# Side-chain swaps in a minibinder against YjcQ

The starting design was a helical minibinder of 72 residues that lay with its first helix across the YjcQ protein of Coriobacteriia. All structures and binding effects described here came from computation rather than measurement.

Target sequence: MARDDMHVIMYTILKYLYECLKSGIDPDPLKFSAEALGINERYWTAIVADLANRGYIRGVVVVHKPSGDVVQVVNPSVTIEGVEFMMENSMMQKALDFVKEAKSAIPFV

Starting binder sequence: SEEEEEEFLYKVVNLAKVAYVQLSEKDRKEKFKKLGKKLENYEGGSPLFKELAKALKEDNYKEFLKIYHASQ

Backbone model:
């Protein structure tokens, strides 16, 4: 991977869950699956497990196996800590800045 | 340059991912069509750009990602 996209992926997940929370809509786990985010299952699992372990999301069950972690998404939601992380963390702000810069670099999109 | 082309593609791919996750089906299709046109019309772009553009214009996100990952 020539570029680090982890923070863009984390931001995208948290933003989706936050918008669902604000709108009173139940999140669809398929909207942020590994397939939906275009990343391999192990990478996705690591990201989602880390978000859950840090208390930024709930409704995720992490099962630790010798072959690697397995994540089951049941009723996902962002926590207050997750929203604060998304809004205040420097890496999350860089992810937001990247998305804004990408939009401005591709006019009329 | 080759670096400029890759930077442009990286931006398009991430905008497509964001659109897929965060937009309604209607807004995603519109965004994909616009992104596909930008890829198709990129001056000096490789033939890869036309394949990626076709997938986006057809709202075929799976194929778009498949083509992109195969090229990386």
């Amino acid at each position: 991977m020539a570029r680090d996209d982890m923070h863009v992926i984390m931001y995208t997940i948290l933003k989706y869950l936050y918008e669902c929370l604000k709108s009173g809509i139940d999140p669809d786990p398929l909207k942020f699956s590994a397939e939906a985010l275009g990343i391999n299952e192990r990478y996705w699992t690591a990201i989602v497990a880390d978000l859950a372990n840090r208390g930024y999301i709930r409704g995720v069950v992490v099962v630790h196996k010798p072959s690697g972690d397995v994540v089951q998404v049941v009723n996902p939601s962002v926590t207050i800590e997750g929203v604060e992380f998304m809004m205040e963390n420097s890496m999350m702000q860089k992810a937001l800045d990247f998305v804004k810069e990408a939009k401005s670099a591709i006019p009329f999109v | 340059s080759e670096e400029e082309e890759e930077e442009f593609l990286y931006k398009v791919v991430n905008l497509a991912k964001v659109a897929y996750v965060q937009l309604s089906e209607k807004d995603r299709k519109e965004k994909f069509k616009k992104l596909g046109k930008k890829l198709e019309n990129y001056e000096g772009g490789s033939p890869l750009f036309k394949e990626l553009a076709k997938a986006l214009k057809e709202d075929n996100y799976k194929e778009f990602l498949k083509i992109y990952h195969a090229s990386q």

Along binder helix 1, Glu7 and Tyr10 met target Arg3, while Phe8, Lys11, Asn14 and Leu15 lined the target stretch from Phe98 to Ile106. Binder Lys17 and Tyr20 reached target Leu37 and Ala36, and binder Val21 and Gln22 rested on the target helix bearing Thr12, Lys15 and Tyr16. Binder helix 2 held the target's C-terminal tail, and helix 4 lay against target Glu35, Ala36 and Gly38. Each mutant was made from, and compared with, the best binder so far, called the incumbent.

1. The swaps p.Val18Leu and p.Leu35Gln together gave a much lower predicted affinity. Binder Val18 had only grazed target Thr12 and Val99, while Leu35, in helix 2, had rested against target Val109. The mutant could not be placed reliably on the target. Crowding at position 18 or loss of a nonpolar contact at position 35 might have been responsible, but the pair left this unresolved.

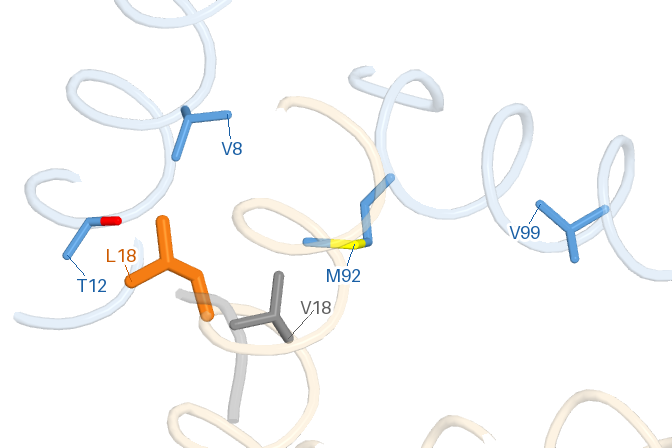
The p.Val18Leu swap, with the old side chain in gray, the new one in orange, and target Val8, Thr12, Met92 and Val99 in blue. Dashes in these pictures mark polar contacts in a single prediction; a bond that most other predictions lack is treated as absent in the text.

2. With p.Val12Trp, predicted affinity was lower. Binder Val12 had made only glancing contact with target Ile106, and the mutant had no dependable binding geometry. The large indole ring may have been hard to accommodate at this edge of helix 1.

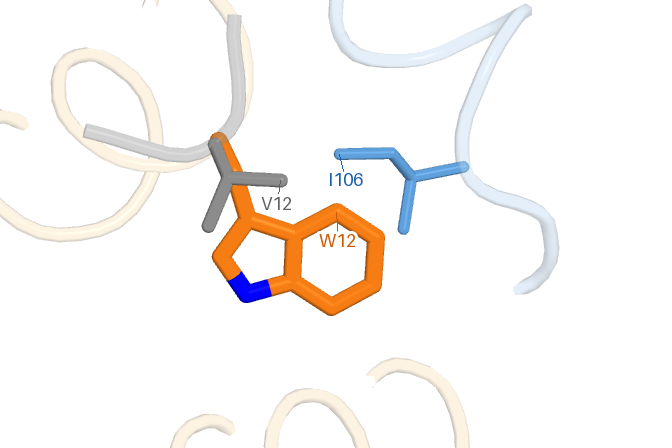
The p.Val12Trp swap beside target Ile106.

3. The swap p.Lys11Asn was expected to reduce affinity sharply. Binder Lys11 had lain against target Phe98, Ala102 and Ala105, nonpolar partners suited to the methylene groups of a lysine. No trustworthy complex emerged for the mutant, but asparagine was probably too short and polar to cover that surface.

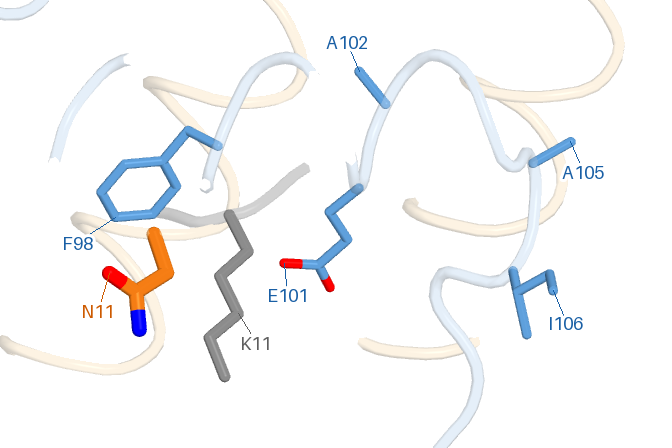
The p.Lys11Asn swap with target Phe98, Glu101, Ala102 and Ala105.

4. Predicted affinity was far lower for p.Lys11Phe. Its placement on the target was also uncertain. Although phenylalanine is nonpolar, its rigid ring apparently could not stand in for a flexible, charge-tipped chain along target Phe98, Ala102 and Ala105.

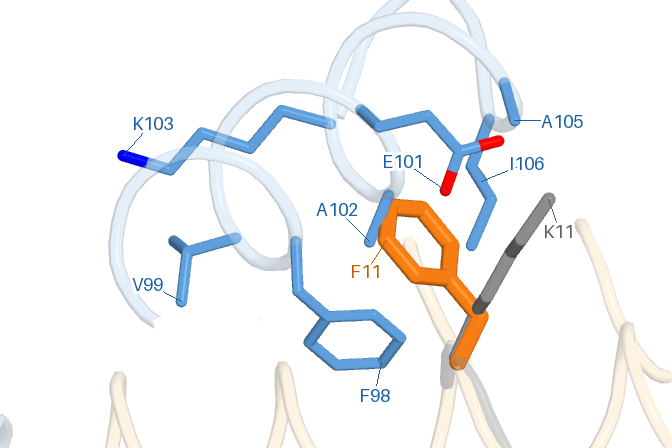
The p.Lys11Phe mutant laid onto the earlier design's pose, near target Phe98, Glu101, Ala102 and Ala105.

5. Combining p.Tyr10Lys with p.Lys17Arg lowered predicted affinity. Binder Tyr10 had leaned on target Arg3 and Phe98, and binder Lys17 had touched target Leu37 and hydrogen-bonded to its backbone. The new contacts could not be established. Trading a ring for a positive charge beside target Arg3 was a plausible cost, though this mutant did not separate the swaps. The starting design remained the incumbent.

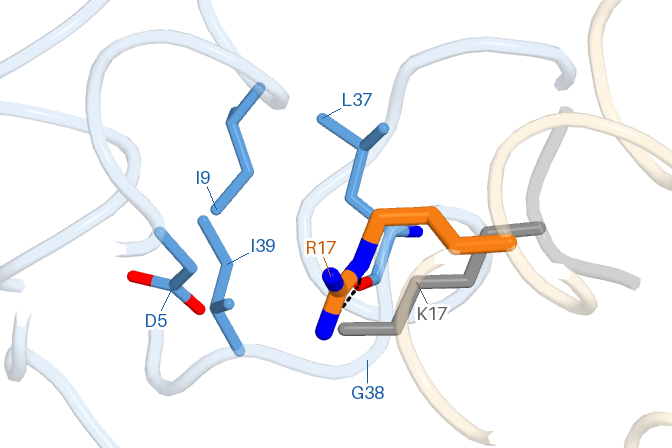
The p.Lys17Arg swap with target Asp5, Ile9, Leu37 and Gly38.

6. Combining p.Lys17Arg with p.Leu65Phe gave a much higher predicted affinity, and this mutant became the incumbent. Binder Arg17 kept the contacts with target Leu37 and added a salt bridge to Asp5, packing against Ile9 and a hydrogen bond to the Gly38 backbone. Its broad guanidinium group can serve several acceptors at once. In helix 4, Phe65 settled against target Gly38, which leucine had only brushed. Binder Tyr10, Asn14 and Leu15 also gained contacts with target Asp4, Val8 and Ile106, respectively. Neither swap could be credited alone.

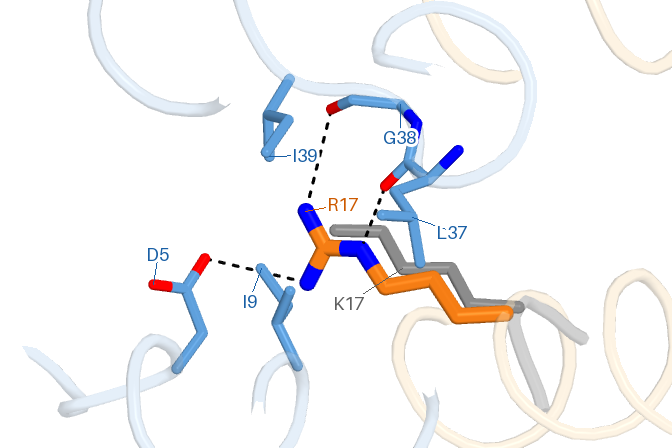
The p.Lys17Arg swap among target Asp5, Ile9, Leu37, Gly38 and Ile39.

7. The p.Asn14Leu mutant had a far lower predicted affinity. Binder Asn14 had sat against target Val8 and Phe98, and leucine reached Val99 as well. However, binder Tyr10 and Arg17 lost hydrogen bonds to the target backbone at Asp4 and Gly38, and binder Lys11 left target Phe98. Leucine seemed to fit only by disturbing its neighbors.

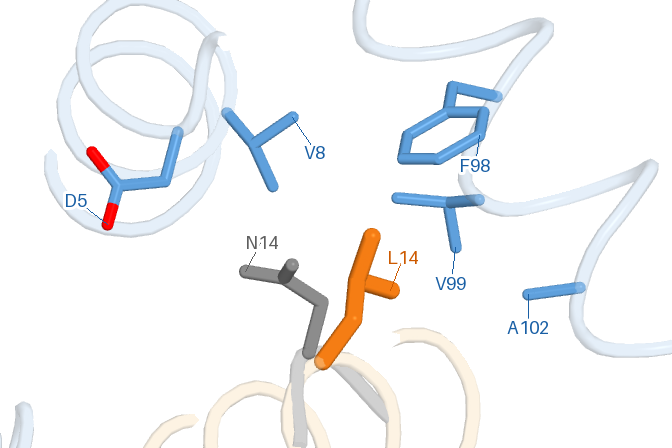
The p.Asn14Leu swap facing target Val8, Phe98 and Val99.

8. Together, p.Lys62Gln and p.His69Phe in helix 4 were expected to reduce affinity. Binder Gln62 packed and hydrogen-bonded with target Glu35, which lysine had scarcely reached in the incumbent. Binder Phe69 lay against target Gly38 but could not make histidine's hydrogen bond to that backbone. The lost bond may have outweighed the new one, although neither swap was tested alone.

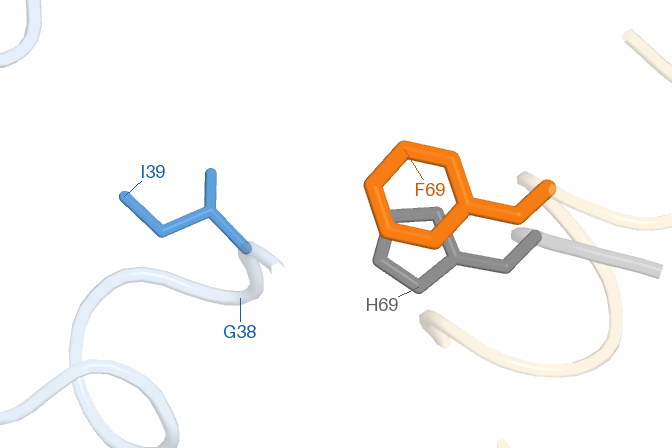
The p.His69Phe swap next to target Gly38 and Ile39.

9. The swap p.Gln22Phe was expected to enhance affinity and was carried forward. At the end of binder helix 1, glutamine had rested on target Lys15 alone, whereas the ring also met Thr12, Tyr16, Glu19 and Val99. It probably covered more nonpolar surface between these target helices. Other contacts shifted too: binder Phe8 moved from target Ile106 to Phe108, and binder Lys11 lost its packing against target Ala102 and Ala105.

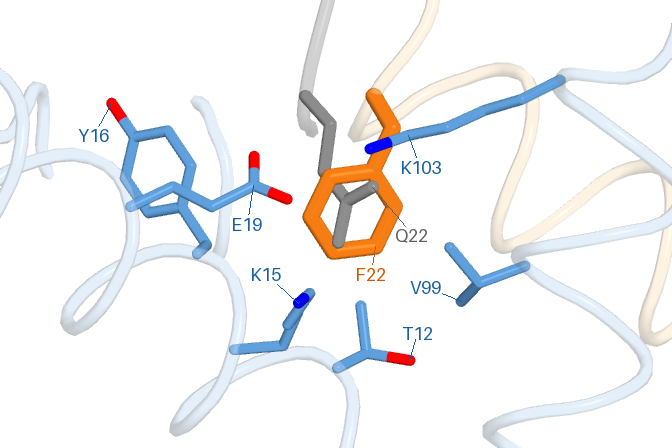
The p.Gln22Phe swap with target Thr12, Lys15, Tyr16, Glu19 and Val99.

10. For p.Tyr10Trp with p.Arg17Met, predicted affinity was much lower. Binder Tyr10 and Arg17 had each combined packing with a hydrogen bond to the target backbone, at Asp4 and Leu37 respectively. Methionine cannot donate such a side-chain bond, and tryptophan places its donor differently on a larger ring. Either change could have mattered, and the mutant gave no reliable complex to inspect.

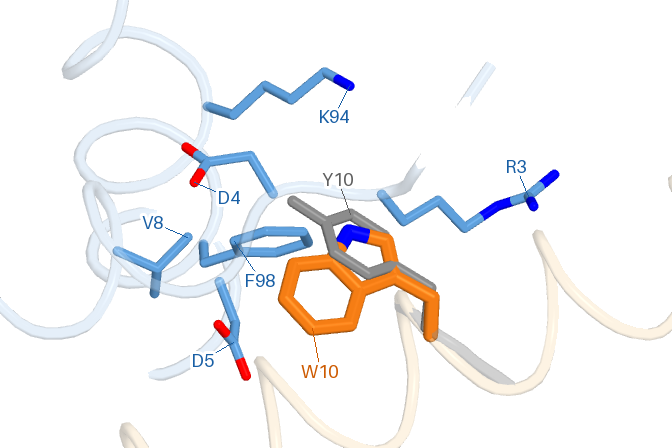
The p.Tyr10Trp swap, with the mutant laid onto the earlier design's pose, near target Arg3, Asp4, Asp5 and Phe98.

11. Predicted affinity fell with p.Lys38Met. In binder helix 2, Lys38 had touched target Phe108 and Val109 and hydrogen-bonded to the Phe108 backbone. Methionine kept only the packing against Phe108, suggesting that the amino group helped hold the target's tail in a way that chain length alone could not.

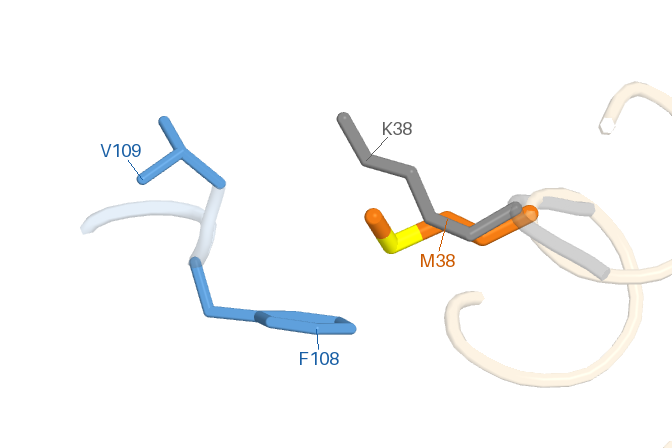
The p.Lys38Met swap beside target Phe108 and Val109.

12. The p.Tyr10Phe mutant was lower in predicted affinity. Its ring stayed against target Arg3 and Asp4 and reached Asp5, but lost both the contact with Phe98 and the hydrogen bond to the Asp4 backbone. A salt bridge from binder Glu3 to target Arg3 also disappeared. The tyrosine hydroxyl likely helped position the ring at this polar site.

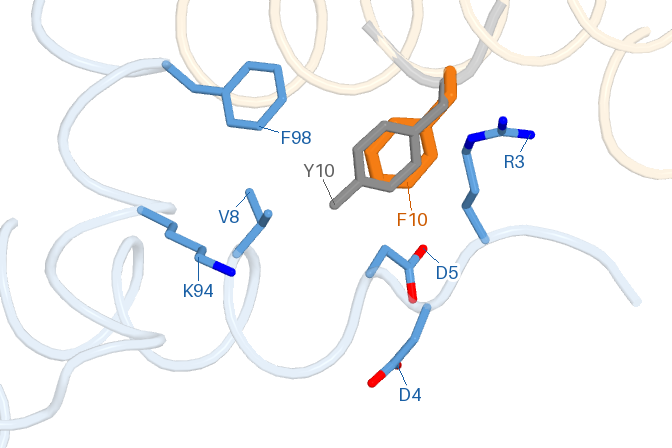
The p.Tyr10Phe swap with target Arg3, Asp4, Asp5 and Phe98.

13. With p.Asn14Val, predicted affinity was higher, and the mutant became the incumbent. Valine met the same target residues as asparagine, Val8 and Phe98. Given the leucine result, this nonpolar site appeared to favor a hydrophobic side chain provided it was compact. Nearby, binder Tyr10 exchanged its hydrogen bond to the target Asp4 backbone for one to Asp5. Binder Phe8 returned to target Ile106, and binder Glu3 lost its salt bridge to target Arg3.

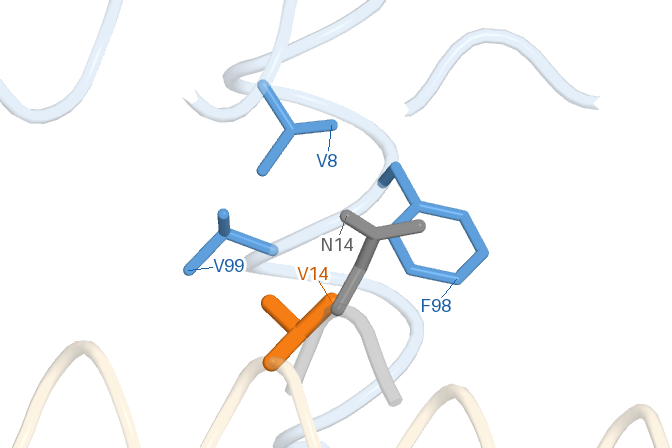
The p.Asn14Val swap facing target Val8, Phe98 and Val99.

14. The pair p.Lys11Ala and p.Tyr20His was expected to reduce affinity greatly. In this incumbent, binder Lys11 ran along target Phe98, Glu101, Ala102 and Ala105 and formed a salt bridge with Glu101. Alanine touched only target Ala102 and Ile106. Binder His20 stayed against target Ala36, but the hydrogen bond from its backbone to target Lys31 was gone. Losses at either position could have contributed.

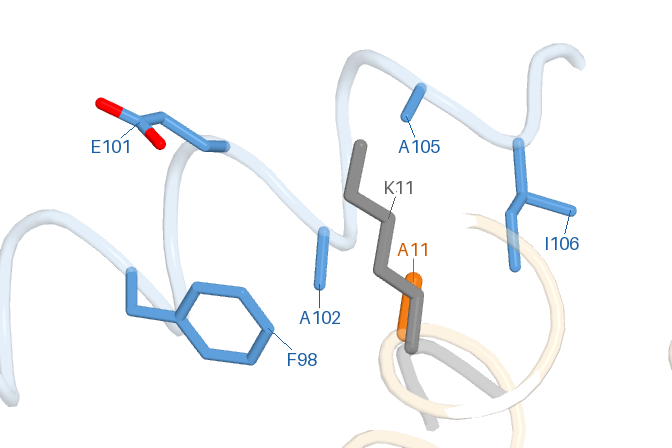
The p.Lys11Ala swap with target Phe98, Glu101, Ala102 and Ile106.

15. On its own, p.Lys11Ala gave a much lower predicted affinity. Alanine retained only target Ala102, giving up the salt bridge and the rest of lysine's packing. A new contact between binder Leu35 and target Ile106 did not compensate. Shortening Lys11 was thus enough for a large predicted loss, which left the effect of binder His20 unknown.

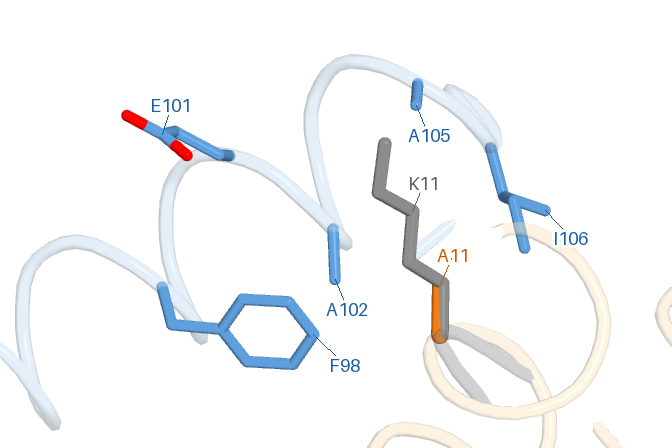
The p.Lys11Ala swap opposite target Phe98, Glu101, Ala102 and Ala105.

16. Predicted affinity was lower when p.Tyr10Phe accompanied p.Lys11Tyr. Binder Phe10 kept its packing but lost the hydrogen bond to target Asp5. Binder Tyr11 covered lysine's partners plus target Ile106, and made a hydrogen bond to target Glu101 in place of the salt bridge. Since p.Tyr10Phe had been unfavorable alone in an earlier incumbent, the decline could not be assigned to Tyr11.

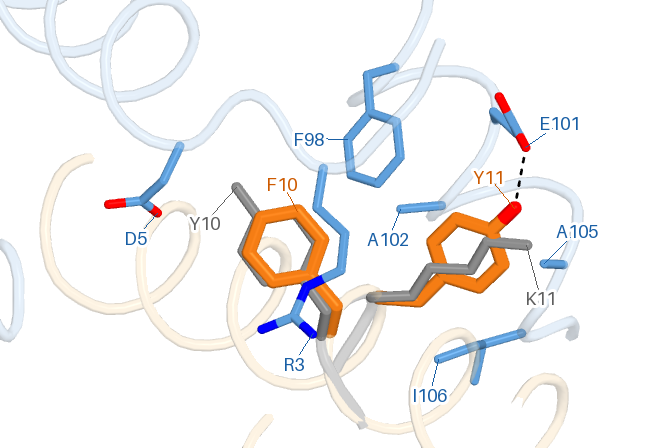
The p.Lys11Tyr and p.Tyr10Phe swaps with target Arg3, Asp5, Phe98, Glu101 and Ile106.

17. A mutant carrying p.Glu7Pro and p.Tyr61Ala had a far lower predicted affinity. Binder position 7 made no lasting target contact before or after, although proline may have strained helix 1. In helix 4, Tyr61 had pressed against target Ala36 and hydrogen-bonded to its backbone, and alanine did neither. The two possible costs were not separated.

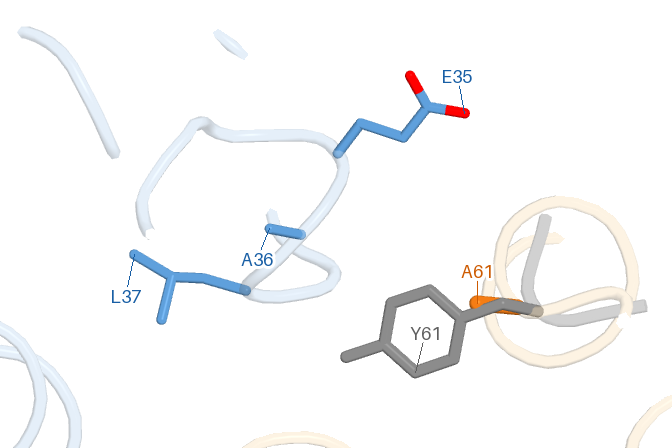
The p.Tyr61Ala swap near target Glu35, Ala36 and Leu37.

18. The single swap p.Tyr61Gln was expected to reduce affinity greatly. Glutamine preserved the hydrogen bond to the target Ala36 backbone but not the packing, which suggested that the ring itself mattered. More distant contacts also changed, as binder Tyr10 and Arg17 both left target Asp5 for Asp4. The incumbent was retained.

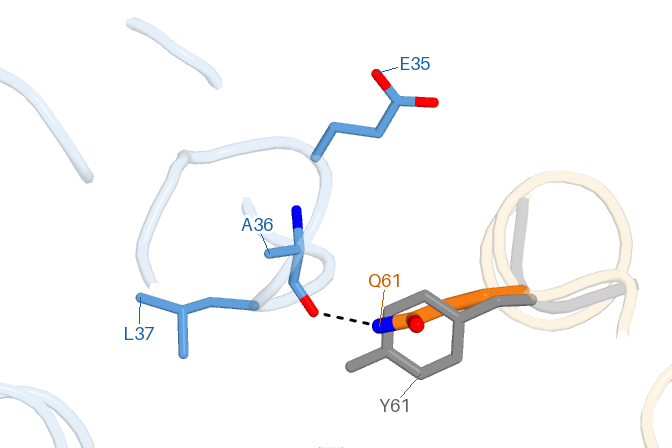
The p.Tyr61Gln swap near target Glu35, Ala36 and Leu37.

The best design overall was mutant 13, which carried p.Asn14Val, p.Lys17Arg, p.Gln22Phe and p.Leu65Phe. Its predicted affinity was much higher than that of the starting design, and its interface was modeled with confidence.

Final binder sequence: SEEEEEEFLYKVVVLARVAYVFLSEKDRKEKFKKLGKKLENYEGGSPLFKELAKALKEDNYKEFFKIYHASQ

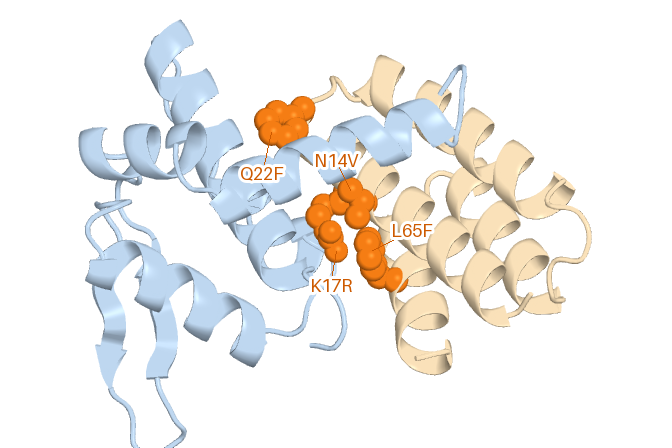
The whole final complex, with the target in pale blue, the binder in pale orange and the side chains that differ from the start as orange spheres.

Against this target, the predictions favored a first helix whose side chains combined packing with well-placed polar groups. Binder Tyr10 offered a ring to target Arg3 and Phe98 and a hydroxyl to Asp5. Binder Lys11 laid a long chain over target Phe98, Ala102 and Ala105, with its charge beside Glu101. Binder Arg17, favored jointly with Phe65, linked target Asp5 to the Leu37 backbone. The nonpolar sites differed in the size they preferred: a compact valine at binder position 14 against target Val8 and Phe98, and an aromatic ring at position 22 against target Lys15 and Tyr16.

On the flanks, the predictions favored binder Tyr61 against target Ala36 and a hydrogen-bond donor at binder position 38, and less certainly at 69. They disfavored shortening binder Lys11 or replacing it with phenylalanine, placing tryptophan at 12 or leucine at 14, and removing either the Tyr10 hydroxyl or the Tyr61 ring. Added bulk was no guarantee of higher predicted affinity, particularly where neighboring hydrogen bonds were lost.